# Substitutions in an antibody Fv against KhpA

Target, the bacterial RNA-binding protein KhpA: MSELKDLINYVSKALVDMPDHVEVNEIVGEQTTVIELKVDKSDLGKVIGKQGRTARALRTILNAASTKLKKRSVLEIIE

Starting Fv, numbered sequentially along each chain: VH: EVQLVQSGAEVKKPGSSVKVSCKASGGSFRLQGISWVRQAPGQGLEWMGGIILFDDTTNYAQKFQGRVTITADESTSTAYMELSSLRSEDTAVYYCARPNVYSITDLESWGQGTLVTVSS VL: NFMLTQPHSVSESPGKTVTISCTRSSGEIKVQGVYWYQQRPGSAPTTVIYRNNKRPSGVPDRFSGSIDSSSNSASLTISGLKTEDEADYYCQSYDIPSDVYVFGGGTKLTVL

The predicted pose of the binder on its target:
């Protein structure tokens, strides 16, 4: 499990009511990565947050971590 | 559902500037970023630039670099696009579009468009 | 940067199937992502396919998207064509390294 995948998995599990339903997948390209985050549908609001603020924070953290690893990434949230 | 409402049509002279606004309205919302896309009569869609609020990045298409300024005011949920040194070929419908919060690479919501006519 | 190439026009009869191609000149199209928009005259574009092959709520299941990694291209397939499907279709892709959006030139679909 990659460092970026582990990071999103850990933070997401801390945010949701059903951590056992958190699934993180990674689509890897040349120096780019798509991180797919799936949560229980009842937890979707927990990872999005009011007006998308939590999703914004997750994306900010992911961008910083990706820069440290000399990668570019995007976060996709799916149900 | 979030709607993007743009300012009204404008008629401008060559050499002047236009500033188009785009306000997110309806429901509880804040901008997650904004892109501006234009379409000249009978032509395709052309991305001009965008602002991504979560990393404070403003990116412009090279064609418009130096002539376009994109800003946003999160407190009013309003984005602005200002295009300077207008020419007749800048006559187009200008759209704002908001990224999907689930997938920021998807331009999910589009404004109604603002016709800017540049005539001498 | 990169270019997305679409055919200028396609046509097909009602009830048949049409496929619109979109080829990305550089960067892996599957990873960077492809989005398909429908635009009728006088209207703003609307999404019919996002993230390569996913369909928004309310879009009929006769719309589908696919990727061919070997040719670095995407396809929008519309089966059971209806006259209401007559529109301009744009592919769009994102460049993750530079955070830019690029549109294809658009394809005019005529339903004869």
């Amino acid at each position: 499990m990659s460092e970026l995948k582990d990071l999103i998995n850990y933070v997401s599990k801390a945010l949701v009511d059903m951590p056992d339903h958190v699934e993180v997948n990674e689509i890897v390209g040349e120096q780019t990565t798509v991180i797919e985050l799936k949560v229980d549908k009842s937890d979707l609001g927990k990872v999005i947050g009011k007006q998308g603020r939590t999703a914004r924070a997750l994306r900010t953290i992911l961008n910083a971590a990706s820069t440290k690893l000399k990668k570019r990434s995007v976060l996709e949230i799916i149900e | 559902e979030v709607q993007l409402v743009q300012s009204g049509a404008e008629v401008k002279k060559p050499g002047s500037s236009v500033k188009v606004s785009c306000k997110a309205s309806g429901g509880s919302f804040r901008l997650q970023g904004i892109s501006w896309v234009r379409q000249a009569p009978g032509q395709g869609l052309e991305w001009m630039g965008g602002i991504i609020l979560f990393d404070d990045t403003t990116n412009y298409a090279q064609k418009f670099q130096g002539r376009v300024t994109i800003t946003a005011d999160e407190s009013t949920s309003t984005a602005y696009m200002e295009l300077s040194s207008l020419r007749s070929e800048d006559t187009a419908v200008y759209y704002c579009a908001r990224p999907n919060v689930y997938s920021i690479t998807d331009l999910e919501s589009w404004g109604q468009g603002t016709l800017v006519t540049v005539s001498s | 940067n990169f270019m997305l190439t679409q055919p200028h026009s396609v046509s097909e009869s009602p009830g048949k199937t049409v496929t619109i191609s979109c080829t990305r000149s550089s960067g892996e199209i599957k990873v960077q992502g492809v989005y398909w928009y429908q635009q009728r005259p006088g209207s703003a574009p609307t999404t019919v396919i996002y993230r390569n092959n996913k369909r928004p709520s309310g879009v009929p299941d006769r719309f589908s998207g696919s990727i061919d990694s070997s040719s670095n291209s995407a396809s929008l397939t519309i089966s059971g064509l209806k006259t209401e499907d007559e529109a301009d279709y744009y592919c769009q892709s994102y460049d993750i390294p530079s955070d830019v959006y690029v549109f294809g030139g658009g394809t005019k679909l005529t339903v004869l």

All structures and changes in binding below came from computation, and none was measured.

Round 1. Heavy Tyr102 to Thr and light Ser98 to Leu left predicted stability about the same. Threonine kept the tyrosine's packing on target Ile48 and Ile77 and its backbone hydrogen bonds with target Arg59 and Ile77, suggesting that the ring was dispensable. Neither residue at light 98 made steady contact. Despite a new salt bridge between light Asp99 and target Arg72, the starting design remained the current lead.

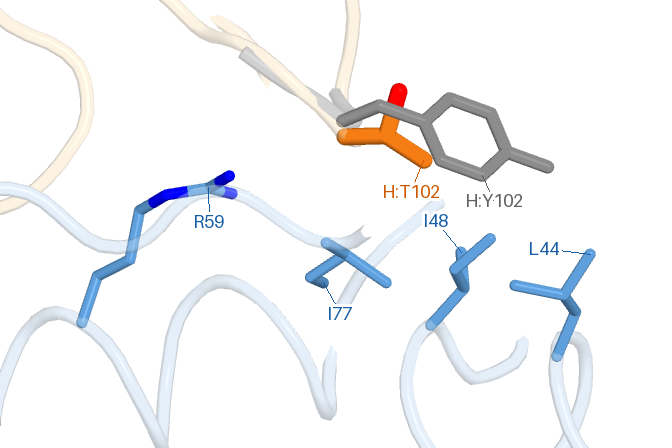
Heavy Tyr102 to Thr near target Ile48, Arg59 and Ile77, with the old side chain gray, the new one orange and target residues blue. In every panel, a dashed line is a polar contact in that particular model; the text goes by what most predictions agree on, which may be fewer bonds.

Round 2. Heavy Phe54 to Gln with light Val31 to Tyr was predicted to destabilize the complex greatly. The phenylalanine had rested against target Arg59 and Asn63, with a backbone hydrogen bond to target Thr60, and the valine against target Gly29. The variant could not be placed reliably on the target, so neither substitution could be singled out.

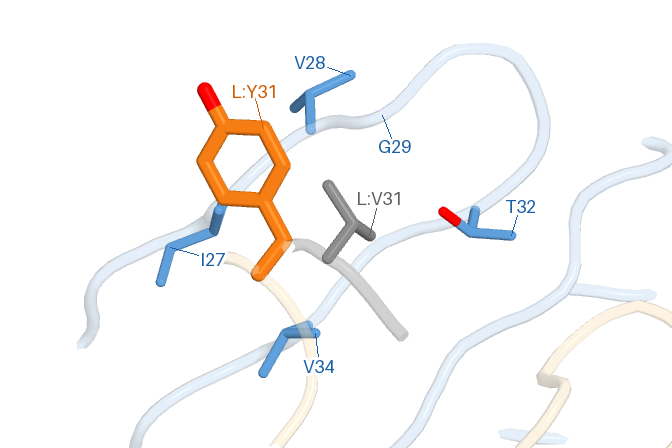
Light Val31 to Tyr beside target Ile27, Gly29 and Thr32.

Round 3. Heavy Ser28 to Tyr, light Tyr94 to Leu and light Ile96 to Phe brought a large predicted destabilization. The first two positions had only grazed the target, whereas light Ile96 had nestled against target Thr32, Arg72, Ser73 and Val74. A rigid ring may have fitted poorly there, but no dependable structure emerged to support this.

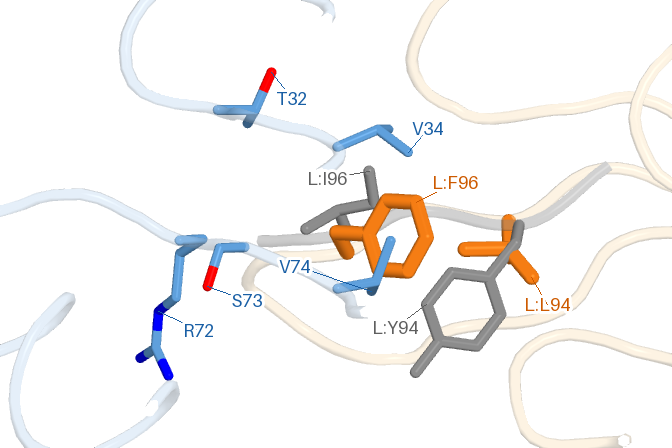
Light Ile96 to Phe and Tyr94 to Leu, overlaid on the earlier pose, near target Thr32, Arg72 and Val74.

Round 4. Heavy Thr105 to Met and light Asp99 to Lys were predicted to stabilize the complex. Methionine packed against target Glu76, which the shorter threonine had scarcely reached. Light 99 had no steady contact with either charge, and heavy Leu53 lost its backbone hydrogen bond to target Arg56. The added packing was a plausible cause, though not an isolated one. Both substitutions entered the current lead.

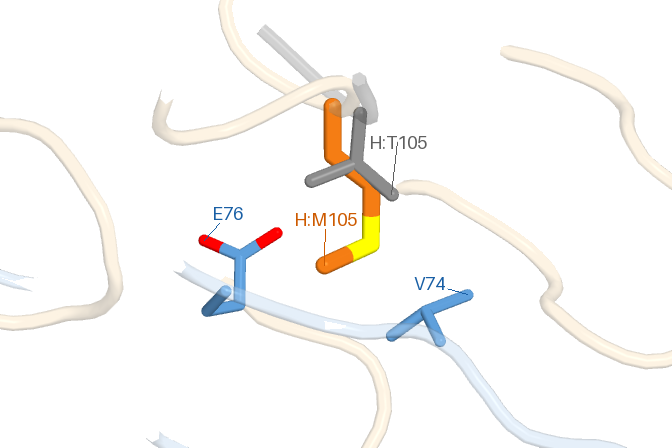
Heavy Thr105 to Met with target Val74 and Glu76.

Round 5. With heavy Ser103 to Asp and light Pro97 to Ile, the complex was predicted to be far less stable. The serine had hydrogen-bonded to target Glu76, and the proline's backbone to target Arg72. The variant's placement was uncertain, but aspartate may have repelled the glutamate, and removing proline may have loosened the light-chain loop.

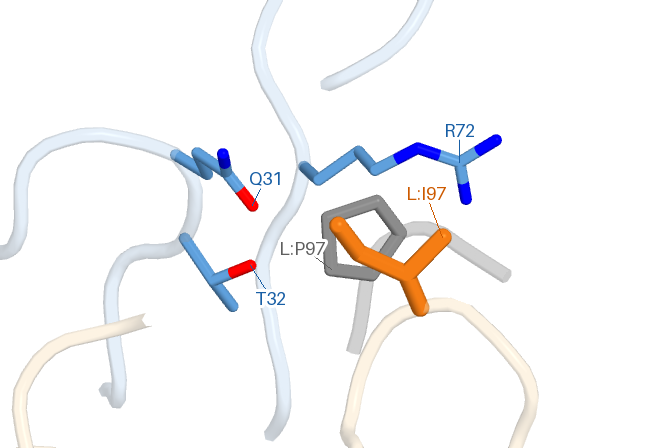
Light Pro97 to Ile near target Gln31, Thr32 and Arg72.

Round 6. Heavy Phe54 to Asp, heavy Val101 to Gln and light Val31 to Trp together destabilized the modelled complex. Aspartate exchanged packing on target Arg59 for a backbone hydrogen bond to target Asn63. Glutamine still touched target Ile48 but lost the backbone bond to Arg59, while tryptophan reached target Ile27 and Val28 and left Thr32. Losing the hold on Arg59 may have outweighed gains elsewhere.

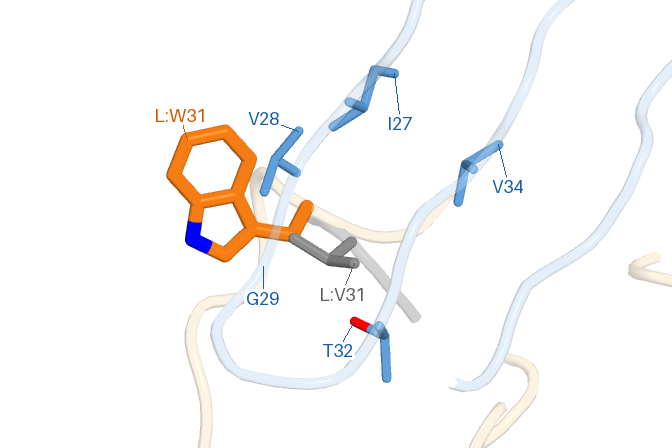
Light Val31 to Trp beside target Ile27, Val28, Gly29 and Thr32.

Round 7. Heavy Phe54 to Val and heavy Tyr102 to Asn made little predicted difference, and the current lead stood. Valine lay against target Asn63 instead of Arg59. Asparagine gave up target Ile48, hydrogen-bonded to target Glu79 and preserved the backbone bonds with target Arg59 and Ile77. As in round 1, the main chain at heavy 102 seemed more important than the ring.

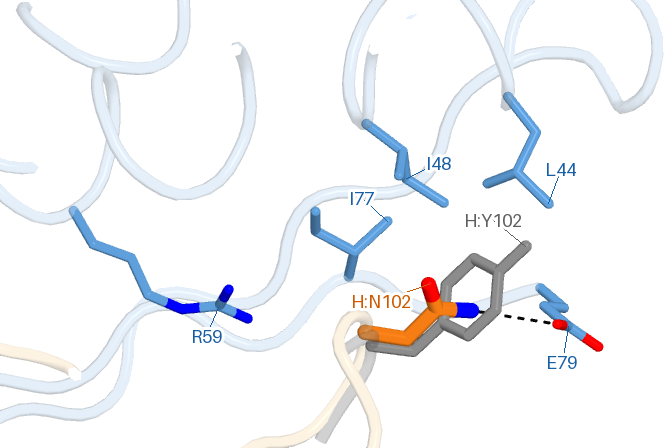
Heavy Tyr102 to Asn with target Ile48, Arg59, Ile77 and Glu79.

Round 8. Heavy Gln32 to Trp plus heavy Val101 to Asp was predicted to destabilize the complex. Tryptophan found new packing on target Gly52 and Ala55. However, aspartate only brushed target Ile48 and lost the backbone bond to target Arg59, on which heavy Ile104 also stopped packing. A carboxylate probably suited the nonpolar Ile48 surface poorly, even with an arginine nearby.

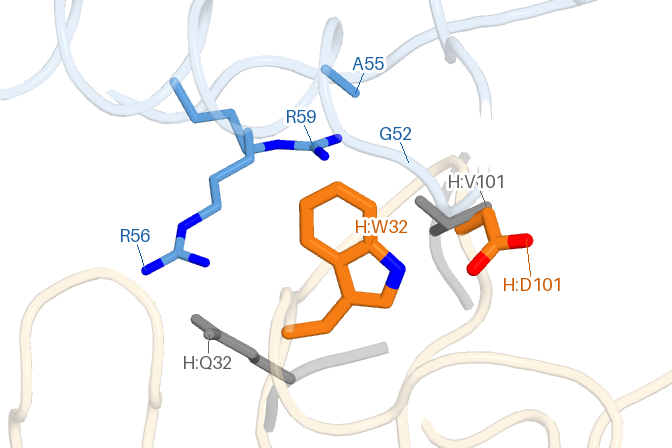
Heavy Gln32 to Trp and Val101 to Asp near target Gly52, Ala55 and Arg59, with the old binder overlaid on the new pose.

Round 9. Heavy Ser103 to Asn and heavy Met105 to Trp lowered the predicted stability. Serine's hydrogen bond and methionine's packing, both with target Glu76, gave way to glancing contacts. Heavy Ile104 also lost its packing on target Arg59, as did light Ile96 on target Arg72. The larger side chains apparently fitted less well around the glutamate.

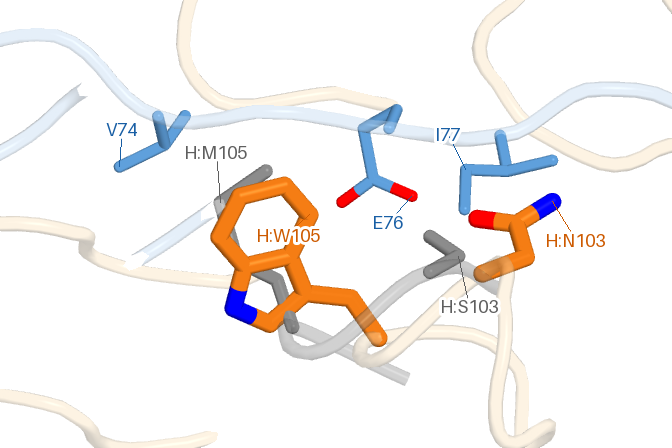
Heavy Ser103 to Asn and Met105 to Trp beside target Val74, Glu76 and Ile77.

Round 10. Heavy Leu31 to Thr with heavy Met105 to Val was predicted to be roughly neutral and was not kept. Threonine, like leucine, only skimmed target Gln51 and Gly52. Valine lost most of the contact with target Glu76, while light Arg51 gained a salt bridge to target Glu36. Either the bridge compensated, or methionine's packing mattered less than round 4 had suggested.

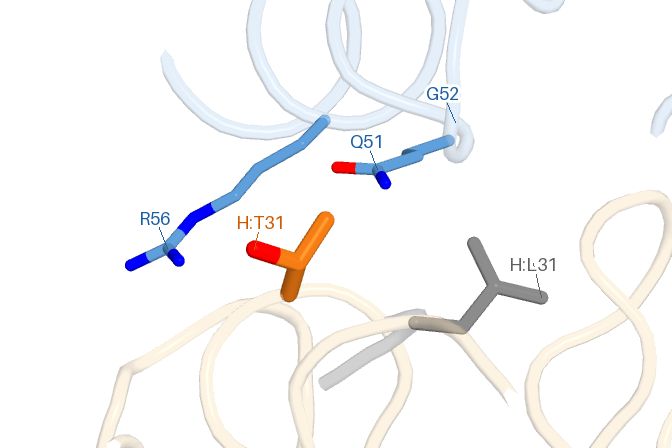
Heavy Leu31 to Thr near target Gln51, Gly52 and Arg56, with the old binder overlaid on the new pose.

Round 11. Heavy Asp106 to Trp, light Gln32 to His and light Val100 to Ile stabilized the modelled complex, and all three joined the current lead. The contacts did not explain this. Histidine touched target Thr32 as lightly as glutamine had, and the other two positions made no steady contact before or after.

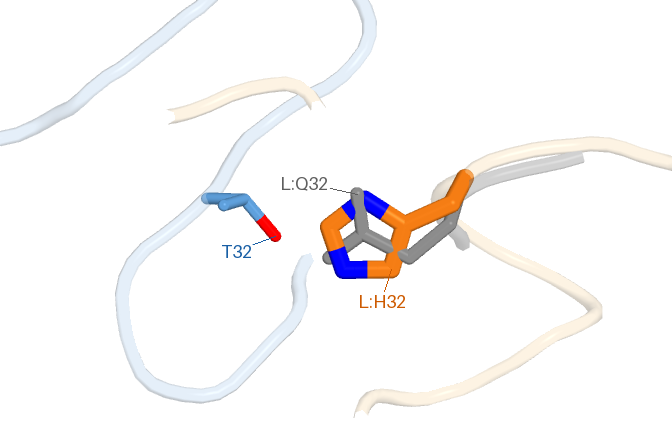
Light Gln32 to His beside target Thr32.

Round 12. Heavy Pro99 to Ile and light Tyr35 to Gly were predicted to stabilize the complex and were carried forward. Neither new residue steadily touched the target, and the tyrosine's faint contact with target Glu76 disappeared. Elsewhere, heavy Ile104 gained a backbone hydrogen bond to Glu76, and heavy Arg30 settled against target Gln51, albeit near the like charge of target Arg56. Heavy Leu31 and Phe54 lost packing. Removing a constrained proline and a bulky ring may have let the loops reseat.

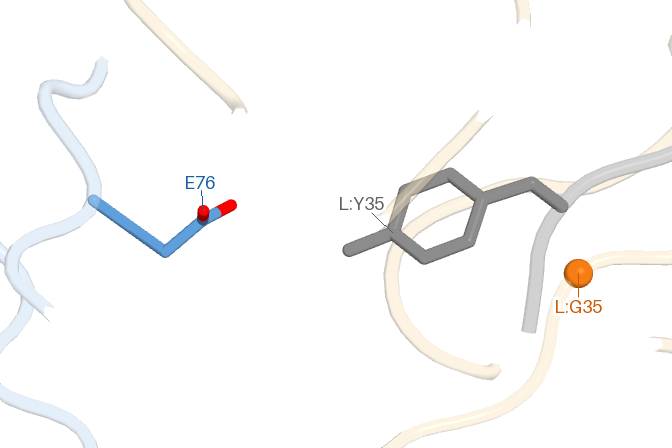
Light Tyr35 to Gly with target Glu76.

Round 13. Heavy Phe54 to His and light Val31 to Ile produced a predicted destabilization. Histidine packed on target Gly52, where phenylalanine had by now only grazed target Arg56 and Arg59. Isoleucine kept target Ile27 but traded Thr32 and Thr33 for Val28 and Gly29. Heavy Met105 left target Val34, and heavy Trp106 lost a hydrogen bond to target Glu76 that it made in the current lead, so the cost may have been partly indirect.

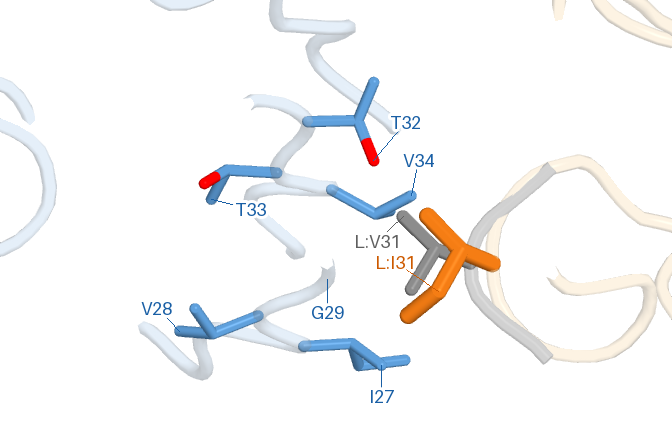
Light Val31 to Ile near target Ile27, Gly29, Thr32 and Thr33.

Round 14. Heavy Asp55 to Glu, heavy Met105 to Tyr and light Glu28 to Thr were predicted to destabilize the complex severely. Heavy 55 stayed peripheral. Tyrosine retained target Val34 and Val74 but not Glu76, which also lost its bond to heavy Trp106. Threonine still hydrogen-bonded to target Glu30 but left Gly29, and neighboring light Lys30 and Val31 lost packing. A new salt bridge from light Arg51 to target Glu76 apparently could not offset losses on both chains.

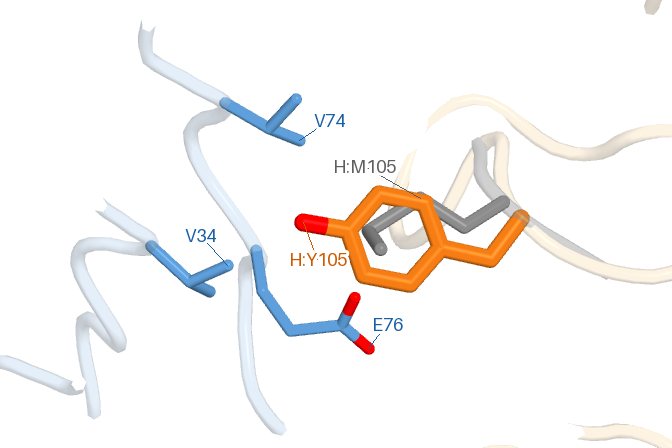
Heavy Met105 to Tyr with target Val34, Val74 and Glu76.

Round 15. After heavy Asp56 to Pro and heavy Ile104 to Arg, predicted stability fell sharply. Proline removed the salt bridge and packing with target Arg56. Arginine lost the isoleucine's packing on target Val74 and backbone bond to target Glu76, and placed a positive charge beside target Arg59. Heavy Val101 and Met105 lost packing too. Either substitution could have been costly on this arginine-bearing helix.

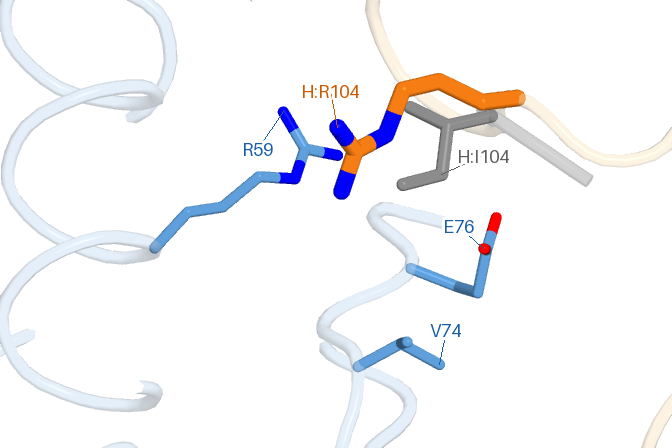
Heavy Ile104 to Arg near target Arg59, Val74 and Glu76.

Round 16. Heavy Tyr102 to Trp with light Val31 to Asp strongly destabilized the modelled complex. Tryptophan kept the contacts with target Ile48 and Ile77 but lost the backbone bond to target Arg59. Aspartate touched target Gly29 in place of Ile27, Thr32 and Thr33, and heavy Asp56 lost its salt bridge to target Arg56. Extra bulk at heavy 102, charge at a packing site, or both may have been responsible.

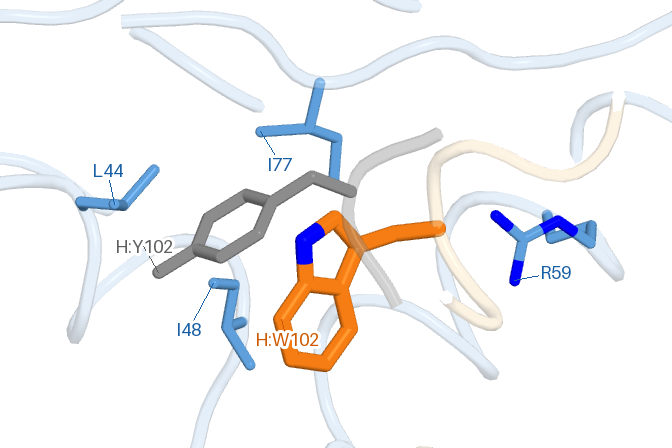
Heavy Tyr102 to Trp beside target Leu44, Ile48, Arg59 and Ile77.

The best design was the lead from round 12, predicted to form a far more stable complex than the start, with a confidently modelled interface. It carried heavy Pro99 to Ile, Thr105 to Met and Asp106 to Trp, and light Gln32 to His, Tyr35 to Gly, Asp99 to Lys and Val100 to Ile.

Final Fv: VH: EVQLVQSGAEVKKPGSSVKVSCKASGGSFRLQGISWVRQAPGQGLEWMGGIILFDDTTNYAQKFQGRVTITADESTSTAYMELSSLRSEDTAVYYCARINVYSIMWLESWGQGTLVTVSS VL: NFMLTQPHSVSESPGKTVTISCTRSSGEIKVHGVGWYQQRPGSAPTTVIYRNNKRPSGVPDRFSGSIDSSSNSASLTISGLKTEDEADYYCQSYDIPSKIYVFGGGTKLTVL

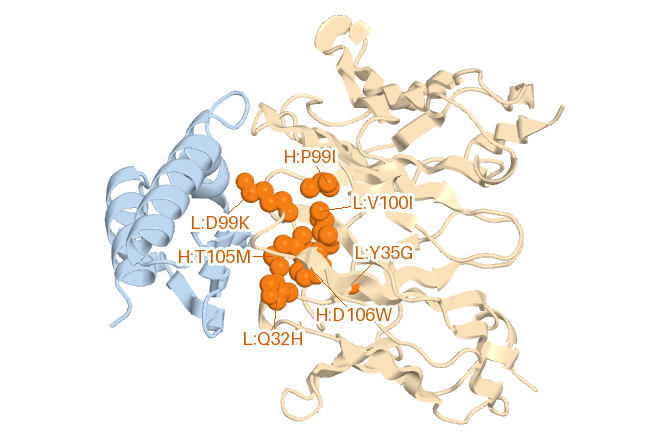
The whole final complex, with the target pale blue, the binder pale orange and side chains that differ from the start as orange spheres.

Overall, the predictions favored an interface centered on heavy 101 to 106. Nonpolar heavy Val101, Ile104 and Met105 covered target Ile48, Val74 and Val34, while the small heavy Ser103, heavy Trp106 and the backbone of Ile104 hydrogen-bonded to target Glu76. Heavy 102 tolerated smaller residues that preserved its backbone bonds to target Arg59 and Ile77. Around this center, the favored design paired heavy Asp56 with target Arg56 and light Arg51 with target Glu36, and set compact, nonpolar light Val31, Ile96 and Pro97 around target Thr32.

The predictions disfavored variants with polar residues at heavy 101, larger ones at heavy 103, a positive charge at heavy 104, aromatic rings at heavy 105, or larger or charged replacements for light Val31. Substitutions always came in groups, so these preferences remained inferences. Every predicted gain came from positions with little or no prior target contact, which favored keeping the central contacts and varying the residues around them.